Target, UPF0297 protein CLH_1126 from Clostridium botulinum: MSKNIEHTMQFDLNKTKEALTKAILTEVYDSLQQKGYNPINQLVGYLISGDPTYITNYNGARALVRKLERDEILEEVIKSYLEIK

Starting antibody Fv, numbered sequentially along each chain: VH: QITLKESGPTLVKPTQTLTLTCTVSGFSLTEYSVHWIRQPPGKALEWLGVIYSDDDKFYNAAFMSRLTITKDNSKNQVVLTMNNMDPVDTATYYCARLSESALADDYWGQGTLVTVSS VL: DIQMTQSPSSLSASVGDRVTITCKASQDITHVLAWYQQKPGKAPKLLIYDASKLHTGVPDRFSGSGYGTDFTFTISSLQPEDIATYFCQQLFRQPPTFGQGTKLEIK

All structures and binding outcomes here are predictions from a model of the interface, not measurements.

## Trial 1

What happens when the heavy-chain swap L103T puts a small polar residue in CDR-H3?

Result: Predicted affinity decreases sharply. Leu103 rests against Ala63, Leu64 and Lys67 on a target helix, whereas the threonine variant cannot be placed reliably on the target. Threonine probably offers too little hydrophobic surface to cover this patch.

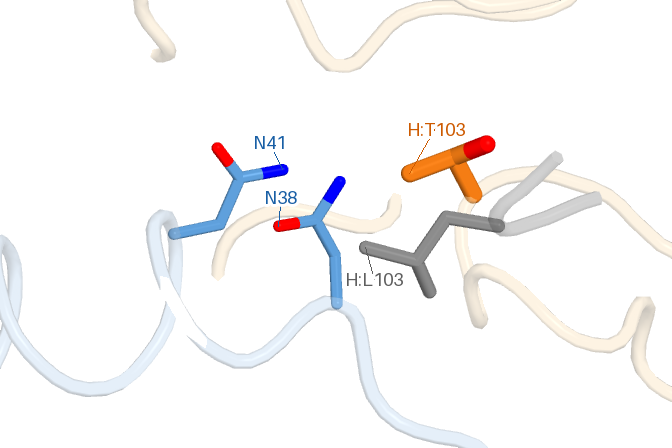
Heavy-chain L103T, with the old binder laid onto the new pose, the old side chain gray, the new one orange, and target Asn38 and Asn41 blue. These views use one predicted model apiece and draw its polar contacts as dashes; some don't hold up in repeat predictions, and the text doesn't count them.

## Trial 2

How does the design respond to heavy-chain Y52Q in CDR-H2?

Result: Predicted binding is weaker. Tyr52 lies against target Asn57 and Tyr58 and hydrogen-bonds to the backbone of Asn59 and Gly60. Glutamine can also form hydrogen bonds, yet it yields no trustworthy complex, suggesting that this target loop favors an aromatic ring.

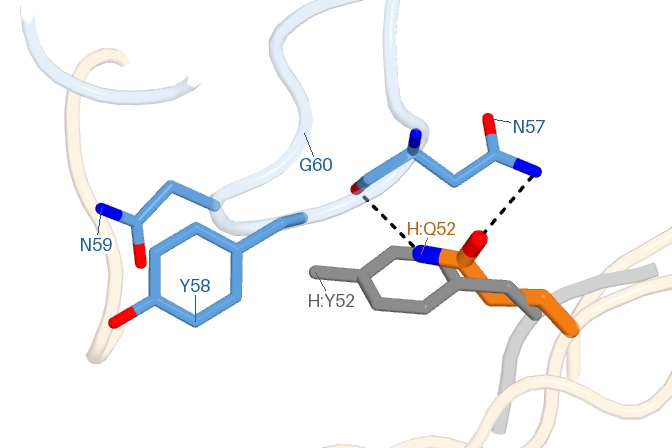
Heavy-chain Y52Q beside target Asn57, Tyr58, Asn59 and Gly60.

## Trial 3

What does shortening a CDR-H3 acid with heavy-chain E100D do?

Result: The swap is predicted to be tolerated, but brings no gain and is not kept. Aspartate still touches target Ala63 but gives up glutamate's salt bridge to Arg66, and heavy-chain Leu103 loses some packing. New contacts may compensate: light-chain Tyr67 hydrogen-bonds to the target's Leu20 backbone, and light-chain Phe92 meets target Glu27.

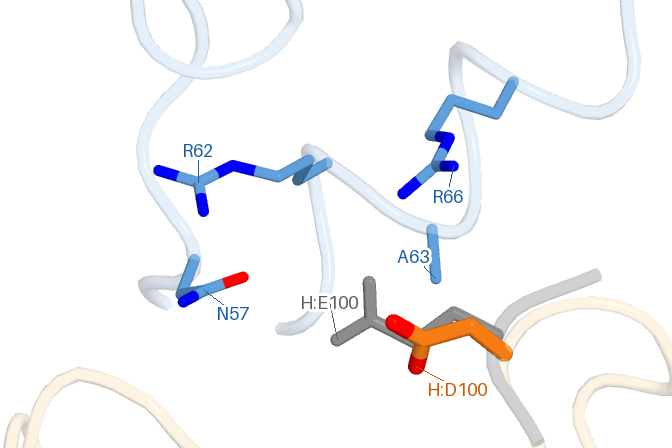
Heavy-chain E100D with target Asn57, Arg62, Ala63 and Arg66.

## Trial 4

How does a bulkier CDR-H3 residue, heavy-chain A102Y, fare?

Result: Predicted affinity decreases slightly. Both residues hydrogen-bond to target Lys67 through their own backbone, so the ring adds no contact. Small gains and losses elsewhere do not clearly explain the dip.

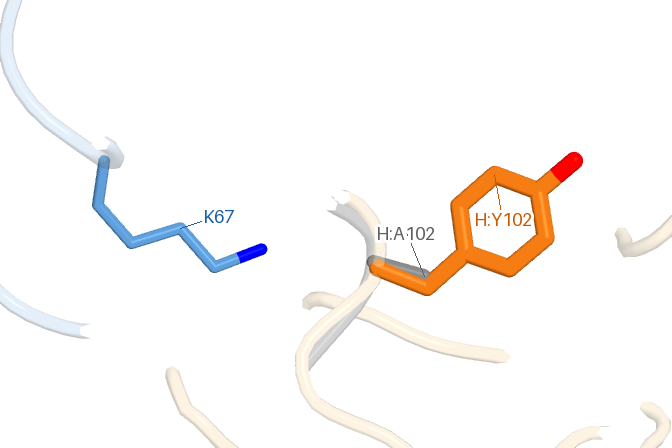
Heavy-chain A102Y next to target Lys67.

## Trial 5

What if heavy-chain position 103 grows larger, with L103W?

Result: This swap is predicted to be severely damaging. Leucine's fit against target Ala63, Leu64 and Lys67 gives way to an uncertain binding arrangement. Tryptophan is hydrophobic too, so together with the threonine result this suggests that size and shape matter here.

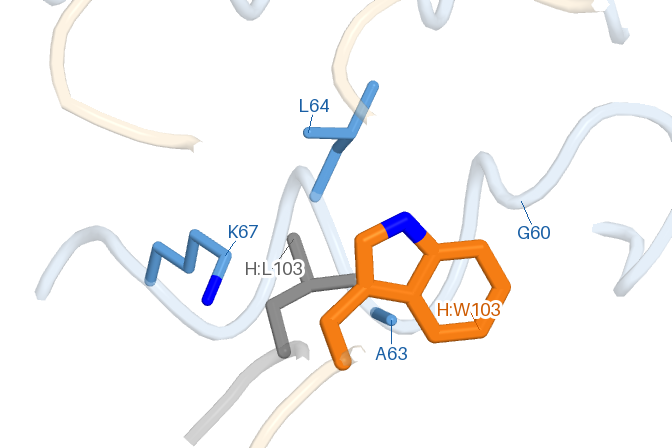
Heavy-chain L103W with target Gly60, Ala63, Leu64 and Lys67.

## Trial 6

What follows from removing a CDR-H2 side chain with heavy-chain D56G?

Result: Predicted binding is much weaker. Asp56 forms a salt bridge with target Lys35, while the glycine variant has no dependable placement. Glycine both removes the acid and loosens the backbone, so the bridge alone need not be the cause.

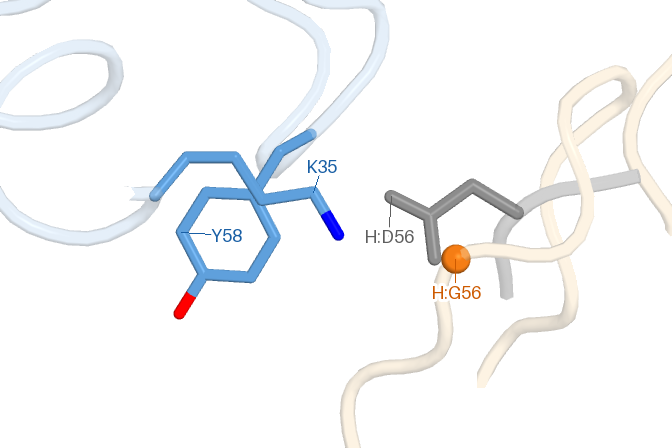
Heavy-chain D56G with target Lys35 and Tyr58.

## Trial 7

How does a small neutral residue in CDR-H3, heavy-chain E100S, compare?

Result: Predicted affinity decreases steeply, and the starting antibody remains the best design so far. Glu100 touches target Ala63 and pairs with Arg66, but with serine no convincing complex emerges. Since aspartate is tolerated without that salt bridge, negative charge in this region may matter more than the exact pairing.

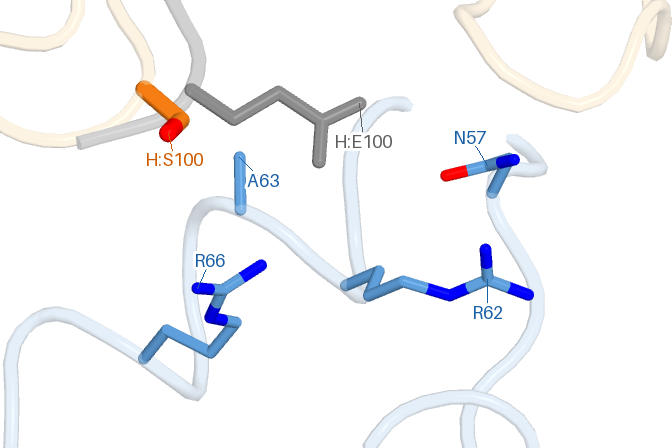
Heavy-chain E100S with target Asn57, Arg62, Ala63 and Arg66.

## Trial 8

What does an acid in CDR-L1, light-chain H31D, do?

Result: Predicted binding is stronger, making this the best design so far. His31 leans on target Leu20, whereas Asp31 forms a salt bridge with target Lys67, and light-chain Val32 settles against the same lysine. Better charge pairing plausibly outweighs the losses in CDR-H2, which include the bridge from heavy-chain Asp56 to target Lys35.

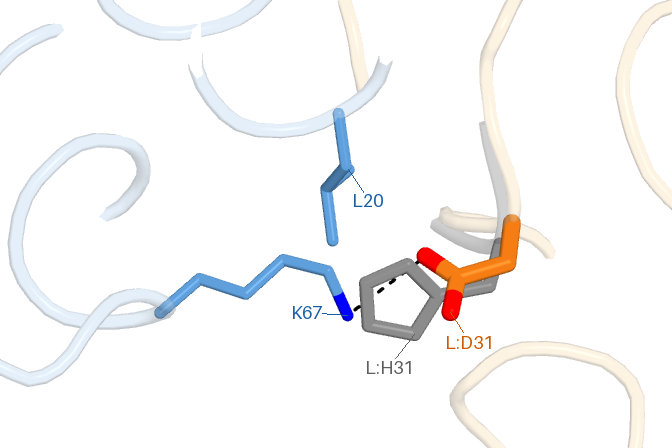
Light-chain H31D with target Leu20 and Lys67.

## Trial 9

With H31D carried forward, what comes of light-chain Q94D in CDR-L3?

Result: Predicted affinity is about the same, so Gln94 stays. Both residues touch target Asn59 and hydrogen-bond to the backbone of Gly60. Aspartate adds hydrogen bonds from its own backbone to Asn59, but the cost of partly burying a charge may cancel their benefit.

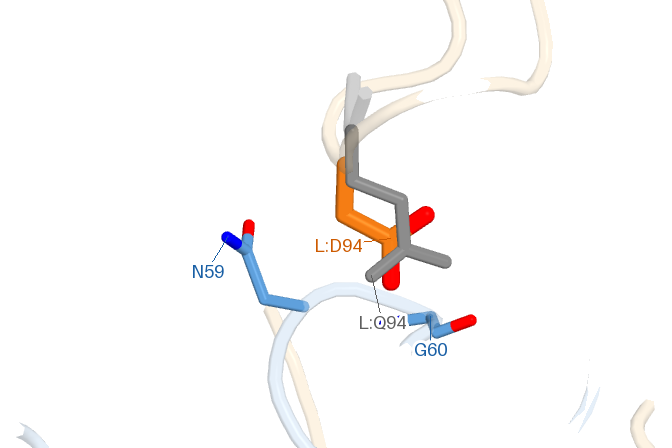
Light-chain Q94D beside target Asn59 and Gly60.

## Trial 10

What is the effect of an aromatic ring in CDR-H3, heavy-chain L98F?

Result: Predicted affinity increases, and the swap is kept. Leu98 makes no consistent contact with the target, while Phe98 reaches Ala63. The longer, flat side chain probably covers more of the nonpolar helix surface around that small residue.

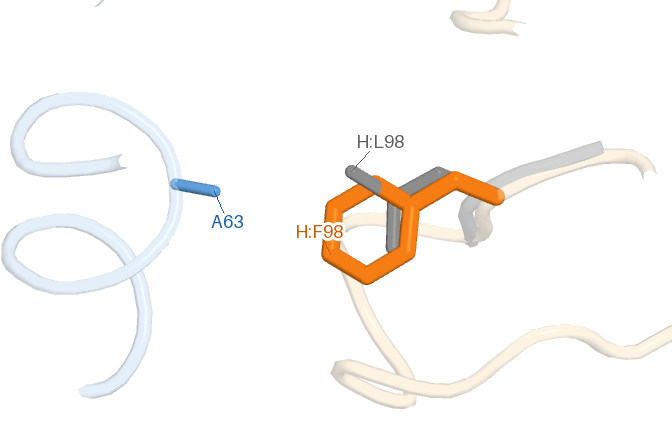
Heavy-chain L98F with target Ala63.

## Trial 11

How does exchanging one base for another in CDR-L3, light-chain R93K, play out?

Result: Predicted binding is essentially unchanged, and Arg93 remains. Lysine reproduces both arginine's packing against target Glu27 and the salt bridge to it. Either positive side chain appears to suit this acid.

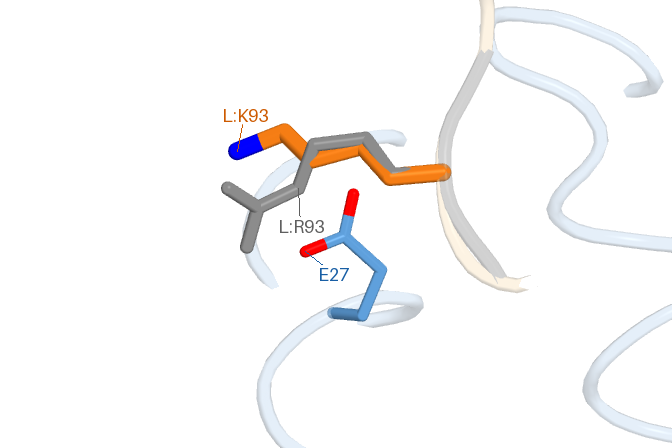
Light-chain R93K next to target Glu27.

## Trial 12

What happens with a smaller hydrophobic residue in CDR-L3, light-chain F92V?

Result: The swap is predicted to be highly damaging. Phe92 spans two target helices, touching Ala23 and Glu27 on one and Leu64 on the other. Valine reaches only Leu64, and contacts shift elsewhere in both binder chains. The ring's reach across the helices probably helps seat the antibody.

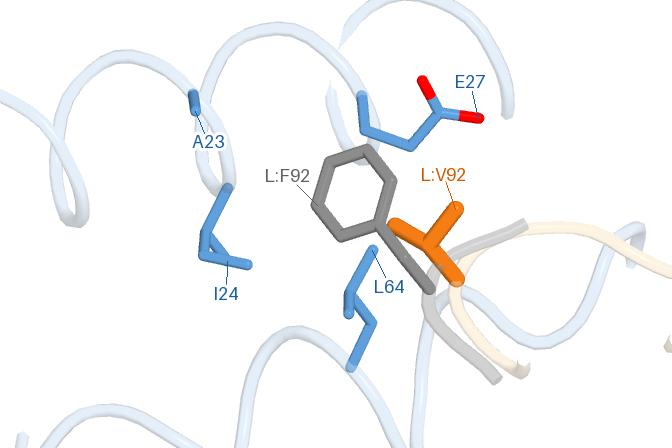
Light-chain F92V with target Ala23, Ile24, Glu27 and Leu64.

## Trial 13

How does light-chain D50H in CDR-L2 affect the design?

Result: Predicted affinity decreases. Asp50 makes a salt bridge with target Lys67, which histidine replaces with a hydrogen bond and packing. A mostly neutral ring is likely a poorer partner for the lysine's positive charge.

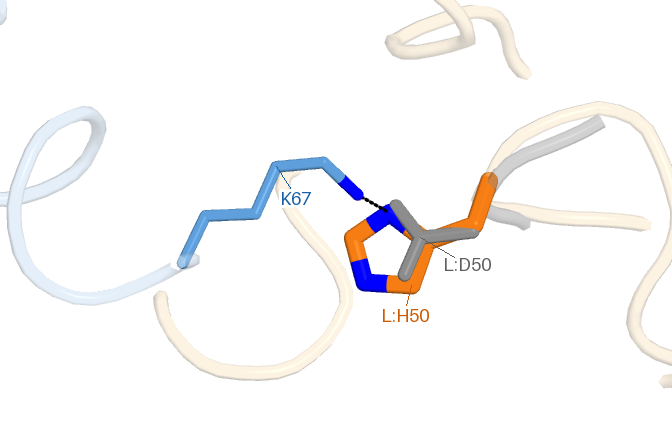
Light-chain D50H beside target Lys67.

## Trial 14

What if a CDR-H2 acid becomes its amide, through heavy-chain D56N?

Result: Predicted binding is weaker. In the best design so far, Asp56 rests against target Asn57. Asparagine hydrogen-bonds to that residue, while light-chain Gln94 loses its packing against target Gly60. These contacts explain little, but glycine and asparagine both remove a negative charge, which may be what matters.

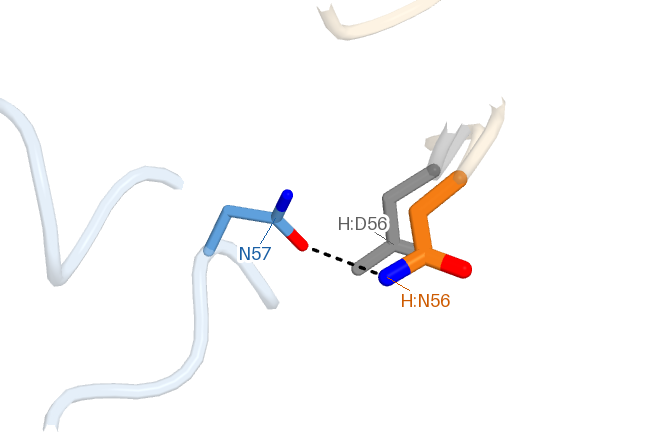
Heavy-chain D56N with target Asn57.

## Trial 15

How does a larger ring in CDR-H2, heavy-chain Y52W, compare?

Result: It is predicted to be tolerated without gain, so Tyr52 stays. Tyrosine now touches target Asn57 and hydrogen-bonds to its backbone. Tryptophan trades that bond for broader contact with Asn57, Gly60 and Ala63. Set beside the glutamine result, this points to aromatic character as the useful feature.

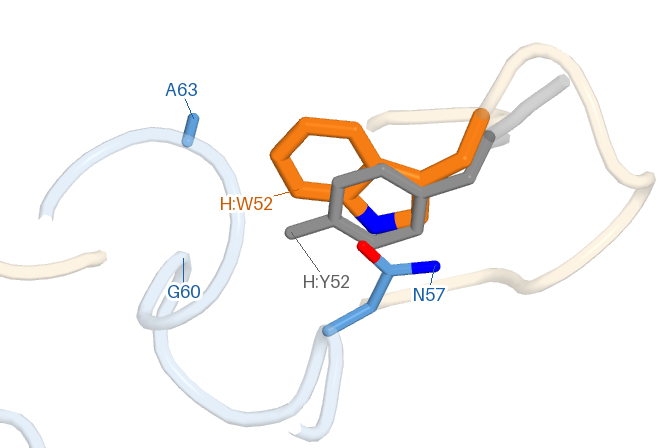
Heavy-chain Y52W with target Asn57, Gly60 and Ala63.

## Trial 16

What does replacing a CDR-L3 proline with light-chain P96Y do?

Result: The swap is predicted to be advantageous and is carried forward. Pro96 has no lasting target contact, and Tyr96 only grazes Asn59 and Gly60. Among several nearby gains and losses, light-chain Arg93 now touches target Asn59, and light-chain Gln94 forms a backbone-to-backbone hydrogen bond with it. The benefit may therefore come from a resettled loop.

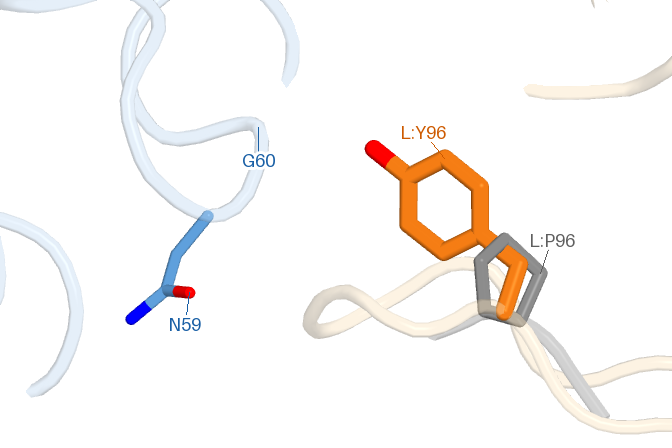
Light-chain P96Y near target Asn59 and Gly60.

## Trial 17

What if that tyrosine becomes a small polar residue, with light-chain Y96N?

Result: Predicted affinity holds roughly steady, and Tyr96 is retained. Asparagine loses the faint contact with target Asn59 and Gly60, while light-chain Gln94 regains a hydrogen bond to the Gly60 backbone. That such different residues do equally well suggests the earlier gain comes from removing proline.

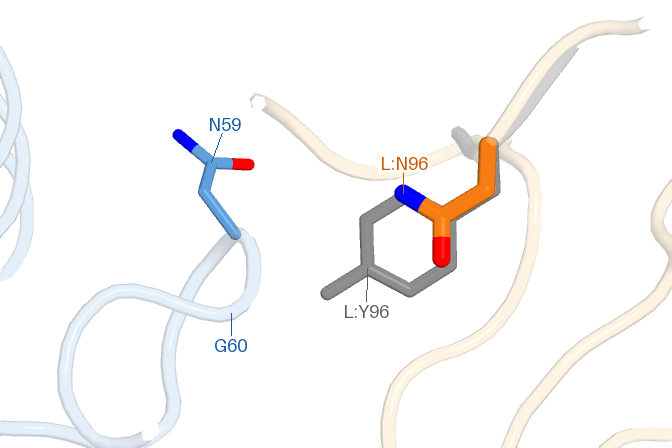
Light-chain Y96N near target Asn59 and Gly60.

## Trial 18

How does a nonpolar residue in CDR-L3, light-chain R93L, fare?

Result: Predicted binding is weaker. Leucine keeps arginine's packing against target Glu27 and Asn59 but cannot form the salt bridge to Glu27. Given that lysine is tolerated, positive charge is the likely requirement.

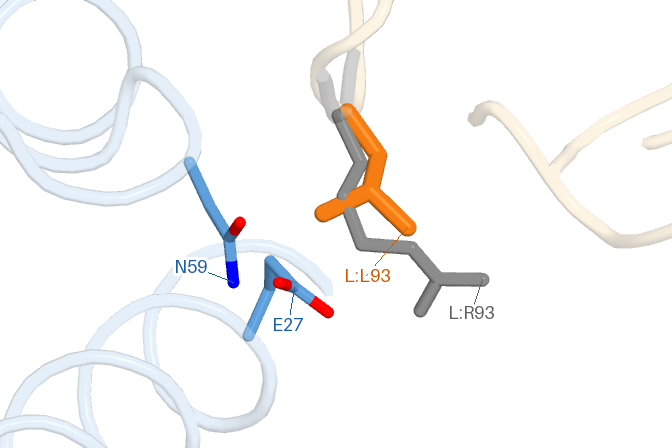
Light-chain R93L with target Glu27 and Asn59.

## What this target wants

The best design overall combines heavy-chain L98F with light-chain H31D + P96Y, and its predicted binding is much stronger than that of the starting antibody.

Final sequence: VH: QITLKESGPTLVKPTQTLTLTCTVSGFSLTEYSVHWIRQPPGKALEWLGVIYSDDDKFYNAAFMSRLTITKDNSKNQVVLTMNNMDPVDTATYYCARFSESALADDYWGQGTLVTVSS VL: DIQMTQSPSSLSASVGDRVTITCKASQDITDVLAWYQQKPGKAPKLLIYDASKLHTGVPDRFSGSGYGTDFTFTISSLQPEDIATYFCQQLFRQPYTFGQGTKLEIK

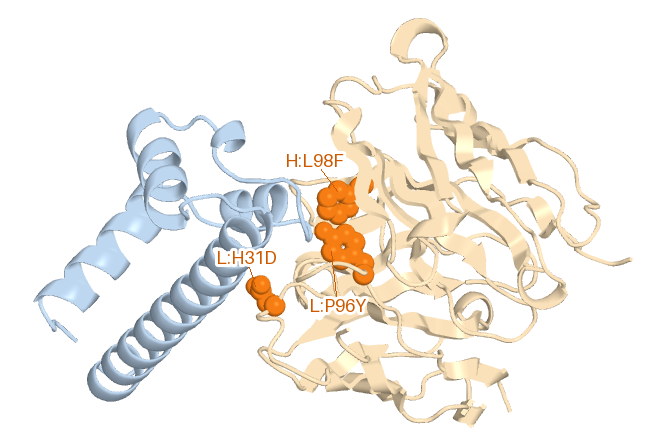
The final complex, with the target pale blue, the binder pale orange, and side chains that differ from the start as orange spheres.

The predictions favor matched charges: acids at light-chain 31 and 50 for target Lys67, an acid at heavy-chain 100 near target Arg66, and arginine or lysine at light-chain 93 for target Glu27. Aspartate is also preferred at heavy-chain 56, for less clear reasons.

Against the target's helices, they favor well-fitted hydrophobic side chains, namely heavy-chain Phe98 and Leu103 and light-chain Phe92. Along the target loop from Asn57 to Gly60, they favor an aromatic ring at heavy-chain 52, and tyrosine or asparagine over proline at light-chain 96.

The swaps to avoid, by these predictions, are those that neutralize the charged positions, shrink light-chain Phe92, remove the ring from heavy-chain 52, or make heavy-chain Leu103 either small and polar or much bulkier.